Shaping a nanobody against ribosomal silencing factor RsfS

This site on bacterial ribosomal silencing factor RsfS poses a problem of mixed chemistry: aromatic and aliphatic side chains on its strands and helices lie beside charged ones. A binder has to cover the greasy surface without stranding those charges away from water or a partner. All structures and outcomes here are computed, with each verdict resting on how a predicted interface scores rather than on an experiment.

Target sequence: MDSRQATFAAANAAEAKKSLSTVVLDVRQVTLIADYFVIAGGDSTNQVRAIVDSVDEALSKLGYRQRSIEGKADGRWVLLDYGDIIVHVLHEKERNFYKLEQFWNNGLIVPKVEWERSE

Starting nanobody: EVQLVESGGGVVQPGGSLRLSCAASGFNLFLFPMYWYRQAAGIERELIASITIGGGTSYVDSVKGRFTISRDNSENTMYLQMNSLRAEDTGLYYCARGTIKESFLNIPPDEDGLYWGQGTLVTVSS

Here is the predicted structure of the unmutated complex.
């Protein structure tokens, strides 16, 4: 499974738990640490944790092992490191305050039409 | 768990060189801003070098041009190459990792929130 398709699976797994403002960034041309970032948000710490679990289940089924996870117990900003794929799941207050996709060049955003599952 | 282990300290003559290592475990070092601090006897701990997740570096004026911070992804290790060492460089050298927030936003460190190693001693004497 290439990292692009696995990233799309992670983004859709976040959407399945009603993630707020899911964004996929293609960072292959700007960093060596990963191929893609996924940024997702929940409106409560419980939803953040549910999104994390959904993403991990989806990536695990595709053979991606969680190399590390940080922040899950607190549920405000969770970092999941799968190597080629880095996932950030934030509580809405952190997500709205920081506007993380604007921190990176907007040209890195993979349009939602490219990754969202069709019915 | 997050762990940082410094090594490479020792005794060196003025004008000499030394390379410090900071081996990280429990996290990917490249996902976080990383720092080198030093503490001379009787002085507060001082930030001397930093590297952002994008690879941008910053140095305190007293070490600019002499010290170089770098990282090795395959070893999950950060380095501090110290050249043209002076007696005033003597001290205990610490590596530190920033928080998740700092890692993504490249903001200045909050020392209360840093993860620290135990330090490695550098002595510059003739």
């Amino acid at each position: 499974m290439d990292s692009r398709q696995a990233t799309f699976a992670a983004a859709n797994a976040a959407e399945a738990k009603k993630s707020l403002s899911t964004v996929v960034l293609d960072v292959r041309q700007v960093t060596l640490i990963a191929d893609y970032f996924v940024i997702a948000g929940g409106d409560s710490t419980n939803q953040v944790r549910a999104i994390v679990d959904s993403v991990d289940e989806a990536l695990s089924k595709l053979g991606y092992r969680q190399r590390s996870i940080e922040g899950k117990a607190d549920g405000r900003w969770v970092l999941l490191d799968y190597g080629d794929i880095i996932v950030h799941v934030l509580h809405e207050k952190e997500r709205n305050f920081y506007k993380l996709e604007q921190f990176w060049n907007n040209g890195l955003i993979v349009p939602k039409v490219e990754w969202e599952r069709s019915e | 768990e997050v762990q940082l282990v410094e090594s490479g300290g020792g005794v060196v003559q003025p004008g000499g060189s030394l390379r410090l290592s900071c081996a990280a475990s429990g996290f990917n070092l490249f996902l976080f801003p990383m720092y080198w601090y030093r503490q001379a006897a009787g002085i507060e701990r001082e930030l001397i070098a930093s590297i952002t997740i994008g690879g941008g570096t910053s140095y305190v004026d007293s070490v600019k041009g002499r010290f170089t911070i770098s990282r090795d992804n395959s070893e999950n290790t950060m380095y501090l190459q110290m050249n043209s060492l002076r007696a005033e460089d003597t001290g205990l050298y610490y590596c530190a990792r920033g928080t998740i927030k700092e890692s993504f936003l490249n903001i200045p460190p909050d020392e209360d929130g840093l993860y620290w190693g135990q330090g490695t001693l550098v002595t510059v004497s003739s």

Numbering runs sequentially along each chain, not by an antibody scheme. Every replacement is in the binder, and each round is built on and compared with the running best, initially the starting design.

Round 1. What does Phe30→Tyr/Ile53→Trp/Ile100→Asn do?

Result: Predicted binding is weaker. Originally, binder Phe30 in CDR1 rests on target Ile33, binder Ile100 in CDR3 lies against the target's strand residues Glu70, Trp77 and Leu79, and binder Ile53 in CDR2 has no steady partner. A polar amide may suit the Ile100 patch poorly, but the variant cannot be placed reliably, so its contacts are unknown.

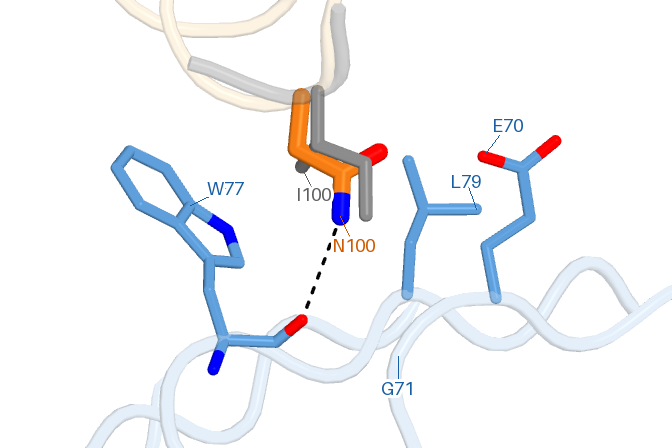
Ile100→Asn, with the old side chain gray, the new one orange, and target Glu70, Trp77 and Leu79 blue. Only one of the repeated predictions is pictured each time, with dashes for its possible hydrogen bonds; the text goes by what most predictions agree on, which may be fewer bonds.

Round 2. How does Phe32→His/Ile100→Ser fare?

Result: It is predicted to bind far more weakly, with no dependable pose. Binder Phe32 in CDR1 only grazes target Glu70 and Leu79. Small, polar serine probably forfeits isoleucine's packing, though histidine may share the blame.

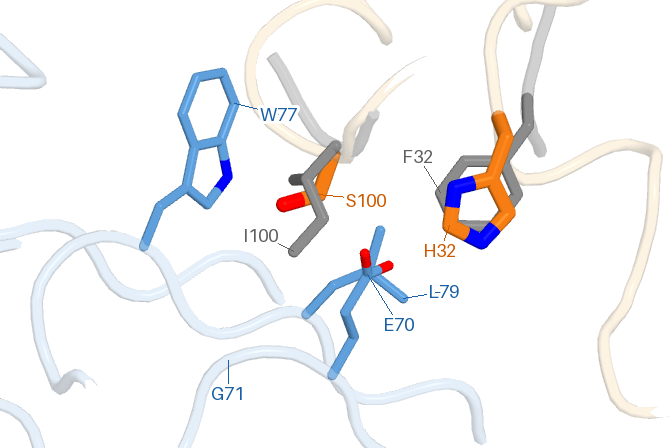
Phe32→His/Ile100→Ser beside target Glu70, Trp77 and Leu79.

Round 3. What follows from Leu31→Val/Asn106→Tyr?

Result: Predicted affinity decreases sharply, and the binding geometry becomes uncertain. Binder Leu31 in CDR1 nestles among target Ile33, Asp81 and Ile86, while binder Asn106 in CDR3 meets target Phe103. Valine may fall short, or tyrosine may crowd the helix.

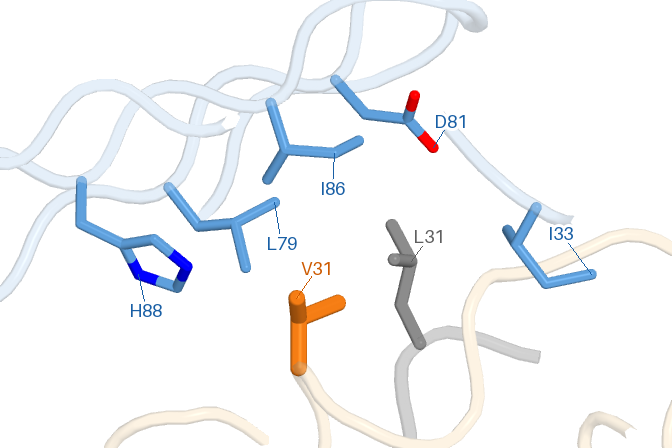
Leu31→Val near target Ile33, Asp81 and Ile86.

Round 4. What is the effect of Arg97→His/Phe104→Ile?

Result: The variant is far inferior by the score and has no reliable placement. In CDR3, Arg97 forms a salt bridge with target Glu70, and Phe104 sits against target Phe37, Ile39, Trp77 and His88. Short, mostly neutral histidine is unlikely to keep that bridge, and isoleucine lacks a broad aromatic face.

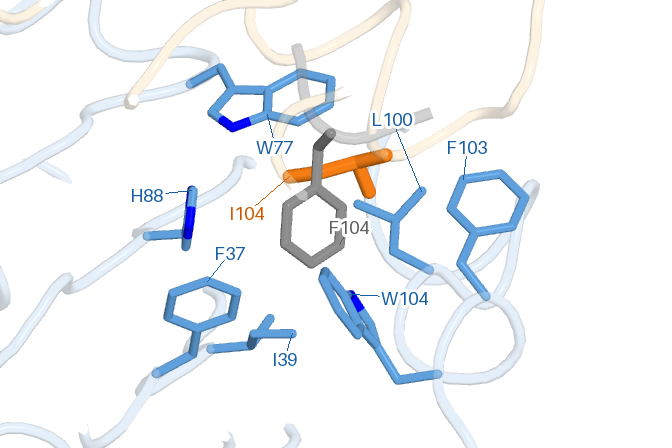
Phe104→Ile among target Phe37, Ile39, Trp77 and His88.

Round 5. How does Phe32→Met/Lys101→Tyr compare?

Result: It is predicted to bind much worse. Binder Lys101 in CDR3 lies along target Trp77 and Tyr98 and hydrogen-bonds to the latter. A rigid ring may not mimic lysine's flexible chain and charged tip, but the new contacts are unresolved, and methionine could also matter.

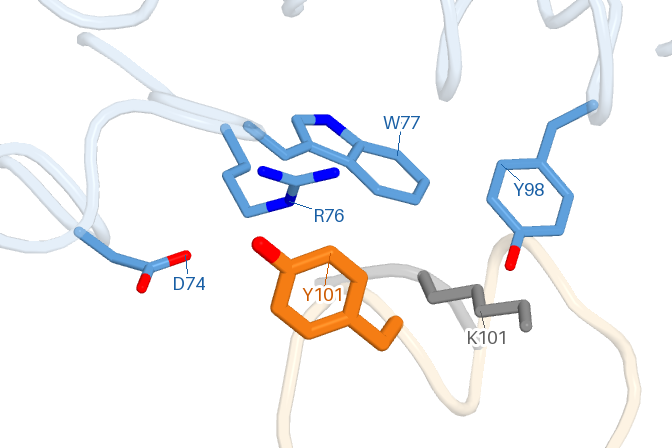
Lys101→Tyr beside target Trp77 and Tyr98.

Round 6. What happens with Ile100→Thr/Leu105→Val?

Result: Predicted binding is far weaker, and no trustworthy pose emerges. Binder Leu105 in CDR3 covers the target's helical Tyr98, Leu100 and Phe103. Both replacements trim hydrocarbon from packed positions, plausibly loosening the loop's hold on strand and helix.

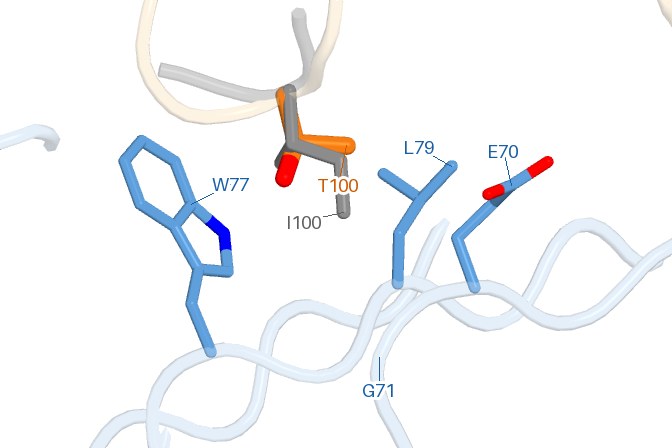
Ile100→Thr near target Glu70, Trp77 and Leu79.

Round 7. Where does Phe27→Tyr/Arg97→His lead?

Result: Predicted affinity decreases greatly, leaving the complex ill defined. Binder Phe27 in CDR1 has no consistent target contact, so a lost salt bridge to target Glu70 is the simpler inference, although tyrosine could disturb the loop's shape.

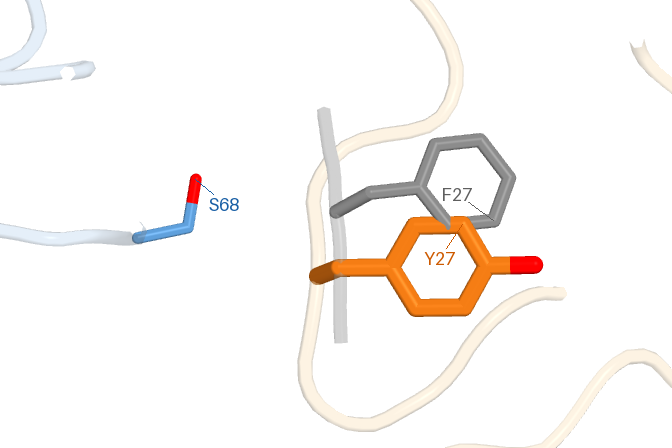
Phe27→Tyr near target Ser68, with the variant laid onto the earlier design's pose.

Round 8. What comes of Phe32→Ser/Phe104→Trp?

Result: The design is predicted to bind far worse, and its orientation is uncertain. Serine removes a ring that brushes target Glu70 and Leu79, while tryptophan enlarges the one facing target Phe37 and His88. The old contacts cannot tell which change is responsible.

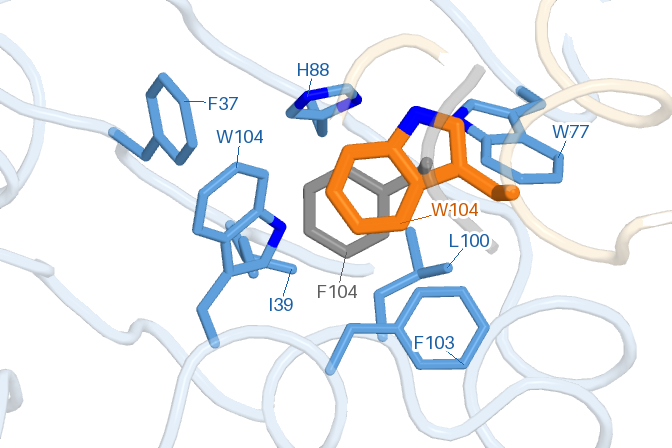
Phe104→Trp among target Phe37, Ile39, Trp77 and His88.

Round 9. What does Thr57→Ile/Phe104→Trp/Asn106→Gly do?

Result: It is predicted to bind far more tightly and becomes the running best, carrying all three replacements forward. Binder Trp104 keeps target Phe37 and His88, leaves Ile39 and Trp77, and reaches Ile33, Leu79, Ile86 and the target's own Trp104, with which it also makes a backbone hydrogen bond. Binder Gly106 only skims target Phe103, Ile57 in CDR2 has no steady contact, like the threonine before it, and binder Ile53 now meets target Ile33.

The larger indole plausibly fills this hydrophobic surface better, perhaps helped by glycine's flexibility. No replacement is isolated, however, and round 8 shows that tryptophan's company matters.

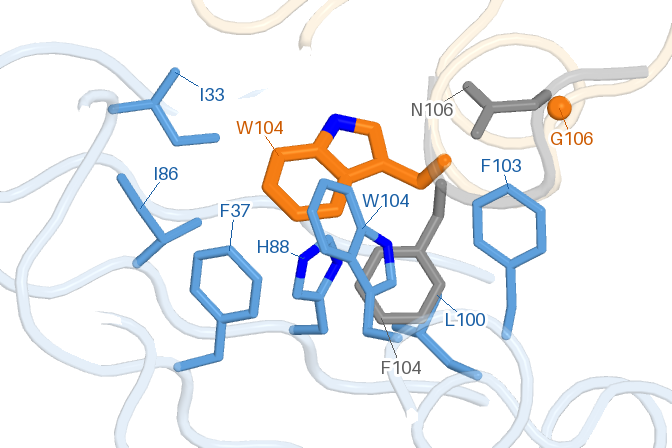
Phe104→Trp/Asn106→Gly with target Phe37, His88, Phe103 and Trp104.

Round 10. How does Ile53→Leu/Gly106→Thr/Tyr115→Arg fare?

Result: It is far inferior by the score, with no credible pose. In the running best, binder Ile53 leans on target Ile33 and Trp104, while CDR3's Gly106 and Tyr115 lightly touch target Phe103 and Glu70, respectively. Altered branching, a stiffer loop or the lost ring could each contribute.

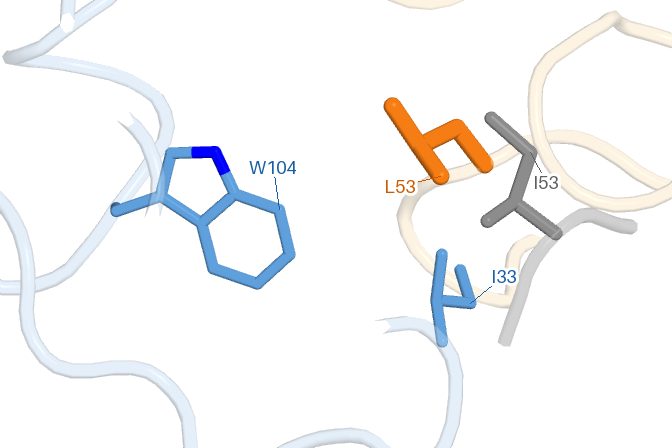
Ile53→Leu beside target Ile33 and Trp104.

Round 11. What follows from Asn28→Gly/Ile100→Leu/Lys101→Glu?

Result: Predicted binding is much weaker, and the new interface is unresolved. Binder Asn28 in CDR1 only grazes target Ser68 and Asp81. Leucine stays greasy but may fit target Trp77 and Leu79 less well, while glutamate reverses the charge beside target Tyr98.

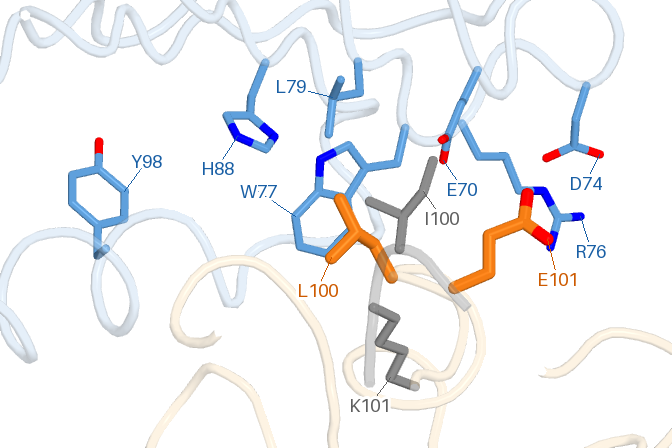
Ile100→Leu/Lys101→Glu near target Glu70, Trp77, Leu79 and Tyr98.

Round 12. What is the effect of Gly54→Asn/Gly56→Asp/Lys101→Glu?

Result: Predicted affinity decreases. Binder Glu101 still lies on target Trp77 but loses lysine's packing and hydrogen bond with Tyr98, and binder Leu31 and Trp104 part from target Ile33. In CDR2, Asn54 gains contact with target Trp104 while position 56 stays unengaged, and binder Asn28 now hydrogen-bonds to target Asp81. The losses apparently outweigh these gains.

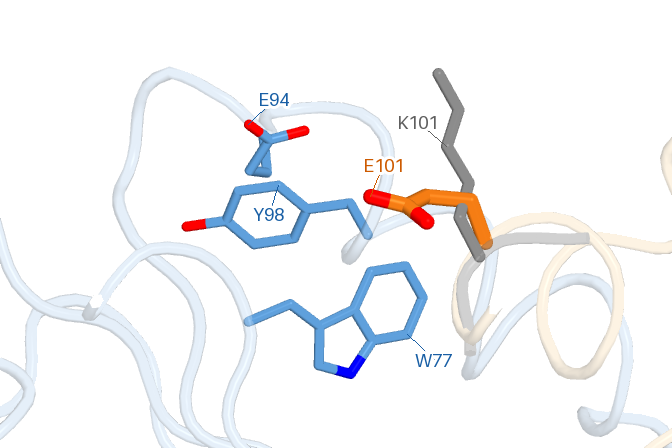
Lys101→Glu with target Trp77, Glu94 and Tyr98.

Round 13. How does Leu31→Tyr/Lys101→Tyr/Gly106→Lys compare?

Result: It is predicted to bind far more weakly and cannot be positioned with confidence. Bulk is added where binder Leu31 fits against target Ile33, Asp81 and Ile86, and where binder Gly106 skims target Phe103. Crowding is plausible, as is loss of lysine's bond to target Tyr98.

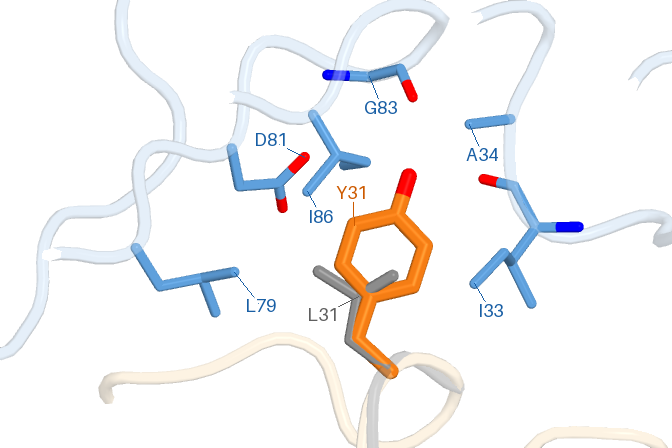
Leu31→Tyr near target Ile33, Asp81 and Ile86, with the variant laid onto the earlier design's pose.

Round 14. What happens with Phe30→Arg/Pro33→Ser?

Result: Predicted binding is stronger, and both replacements enter the running best. Where phenylalanine simply rests on target Ile33, binder Arg30 hydrogen-bonds to the backbone of target Ile33 and Gly83 and forms a salt bridge with Asp81. These pairings seem to outweigh the like charge of nearby target Arg67. Binder Phe32 also settles onto target Glu70, while binder Leu31 leaves target Ile33. Binder position 33 has no steady contact before or after, though serine might help by relaxing CDR1.

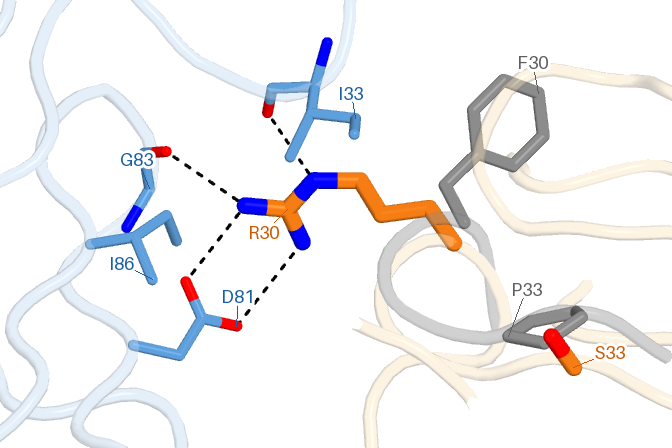
Phe30→Arg/Pro33→Ser with target Ile33, Asp81 and Gly83.

Round 15. What comes of Trp104→Tyr/Tyr115→Lys?

Result: The variant is predicted to bind worse. Binder Tyr104 keeps the backbone hydrogen bond and most of the packing but trades target Ile86 for Ile33. Binder Lys115 merely grazes target Glu70, to which tyrosine hydrogen-bonds, and binder Phe32 slips off target Leu79. A new hydrogen bond from binder Asn28 to target Asp81 and renewed contact between binder Leu31 and target Ile33 appear not to compensate.

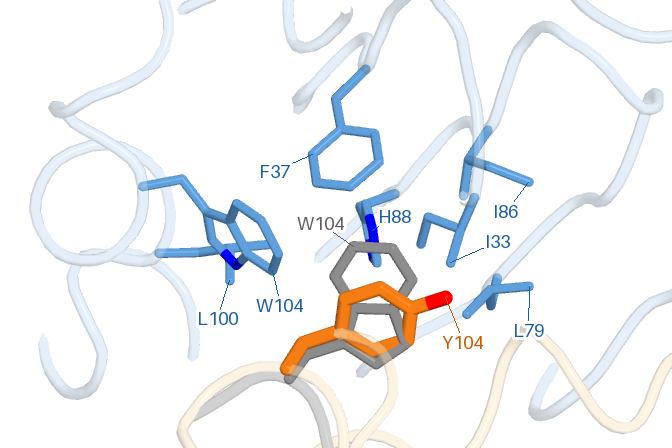
Trp104→Tyr among target Ile33, Phe37, Ile86, His88 and Trp104.

The overall best is the round 14 design, Phe30→Arg/Pro33→Ser/Thr57→Ile/Phe104→Trp/Asn106→Gly, which is predicted to bind far more tightly than the start and has a confidently modelled interface.

Final sequence: EVQLVESGGGVVQPGGSLRLSCAASGFNLRLFSMYWYRQAAGIERELIASITIGGGISYVDSVKGRFTISRDNSENTMYLQMNSLRAEDTGLYYCARGTIKESWLGIPPDEDGLYWGQGTLVTVSS

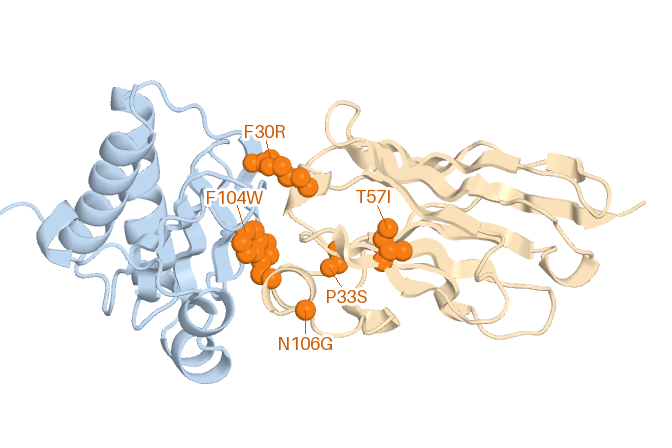
The whole final complex, with the target pale blue, the binder pale orange and side chains that differ from the start as orange spheres.

The predictions favor a hydrophobic CDR3 core: tryptophan at binder position 104 against target Phe37, Leu79, Ile86, His88 and Trp104, accompanied by glycine at binder 106, with binder Ile100 over the strands and Leu105 on the helical patch. Binder Leu31, Phe32 and Ile53 extend the packing, and Lys101 lies along target Trp77 and Tyr98. Around this core they favor partners for the target's acids: binder Arg30 for Asp81 and the nearby backbone, and binder Arg97 and Tyr115 for Glu70.

They disfavor designs with smaller or polar residues at binder 100, shorter ones at 31 or 105, tyrosine at 31, histidine at 97, glutamate or tyrosine at 101, or loss of the rings at 32, 104 or 115. Because the replacements always come in groups, each single-position preference remains an inference.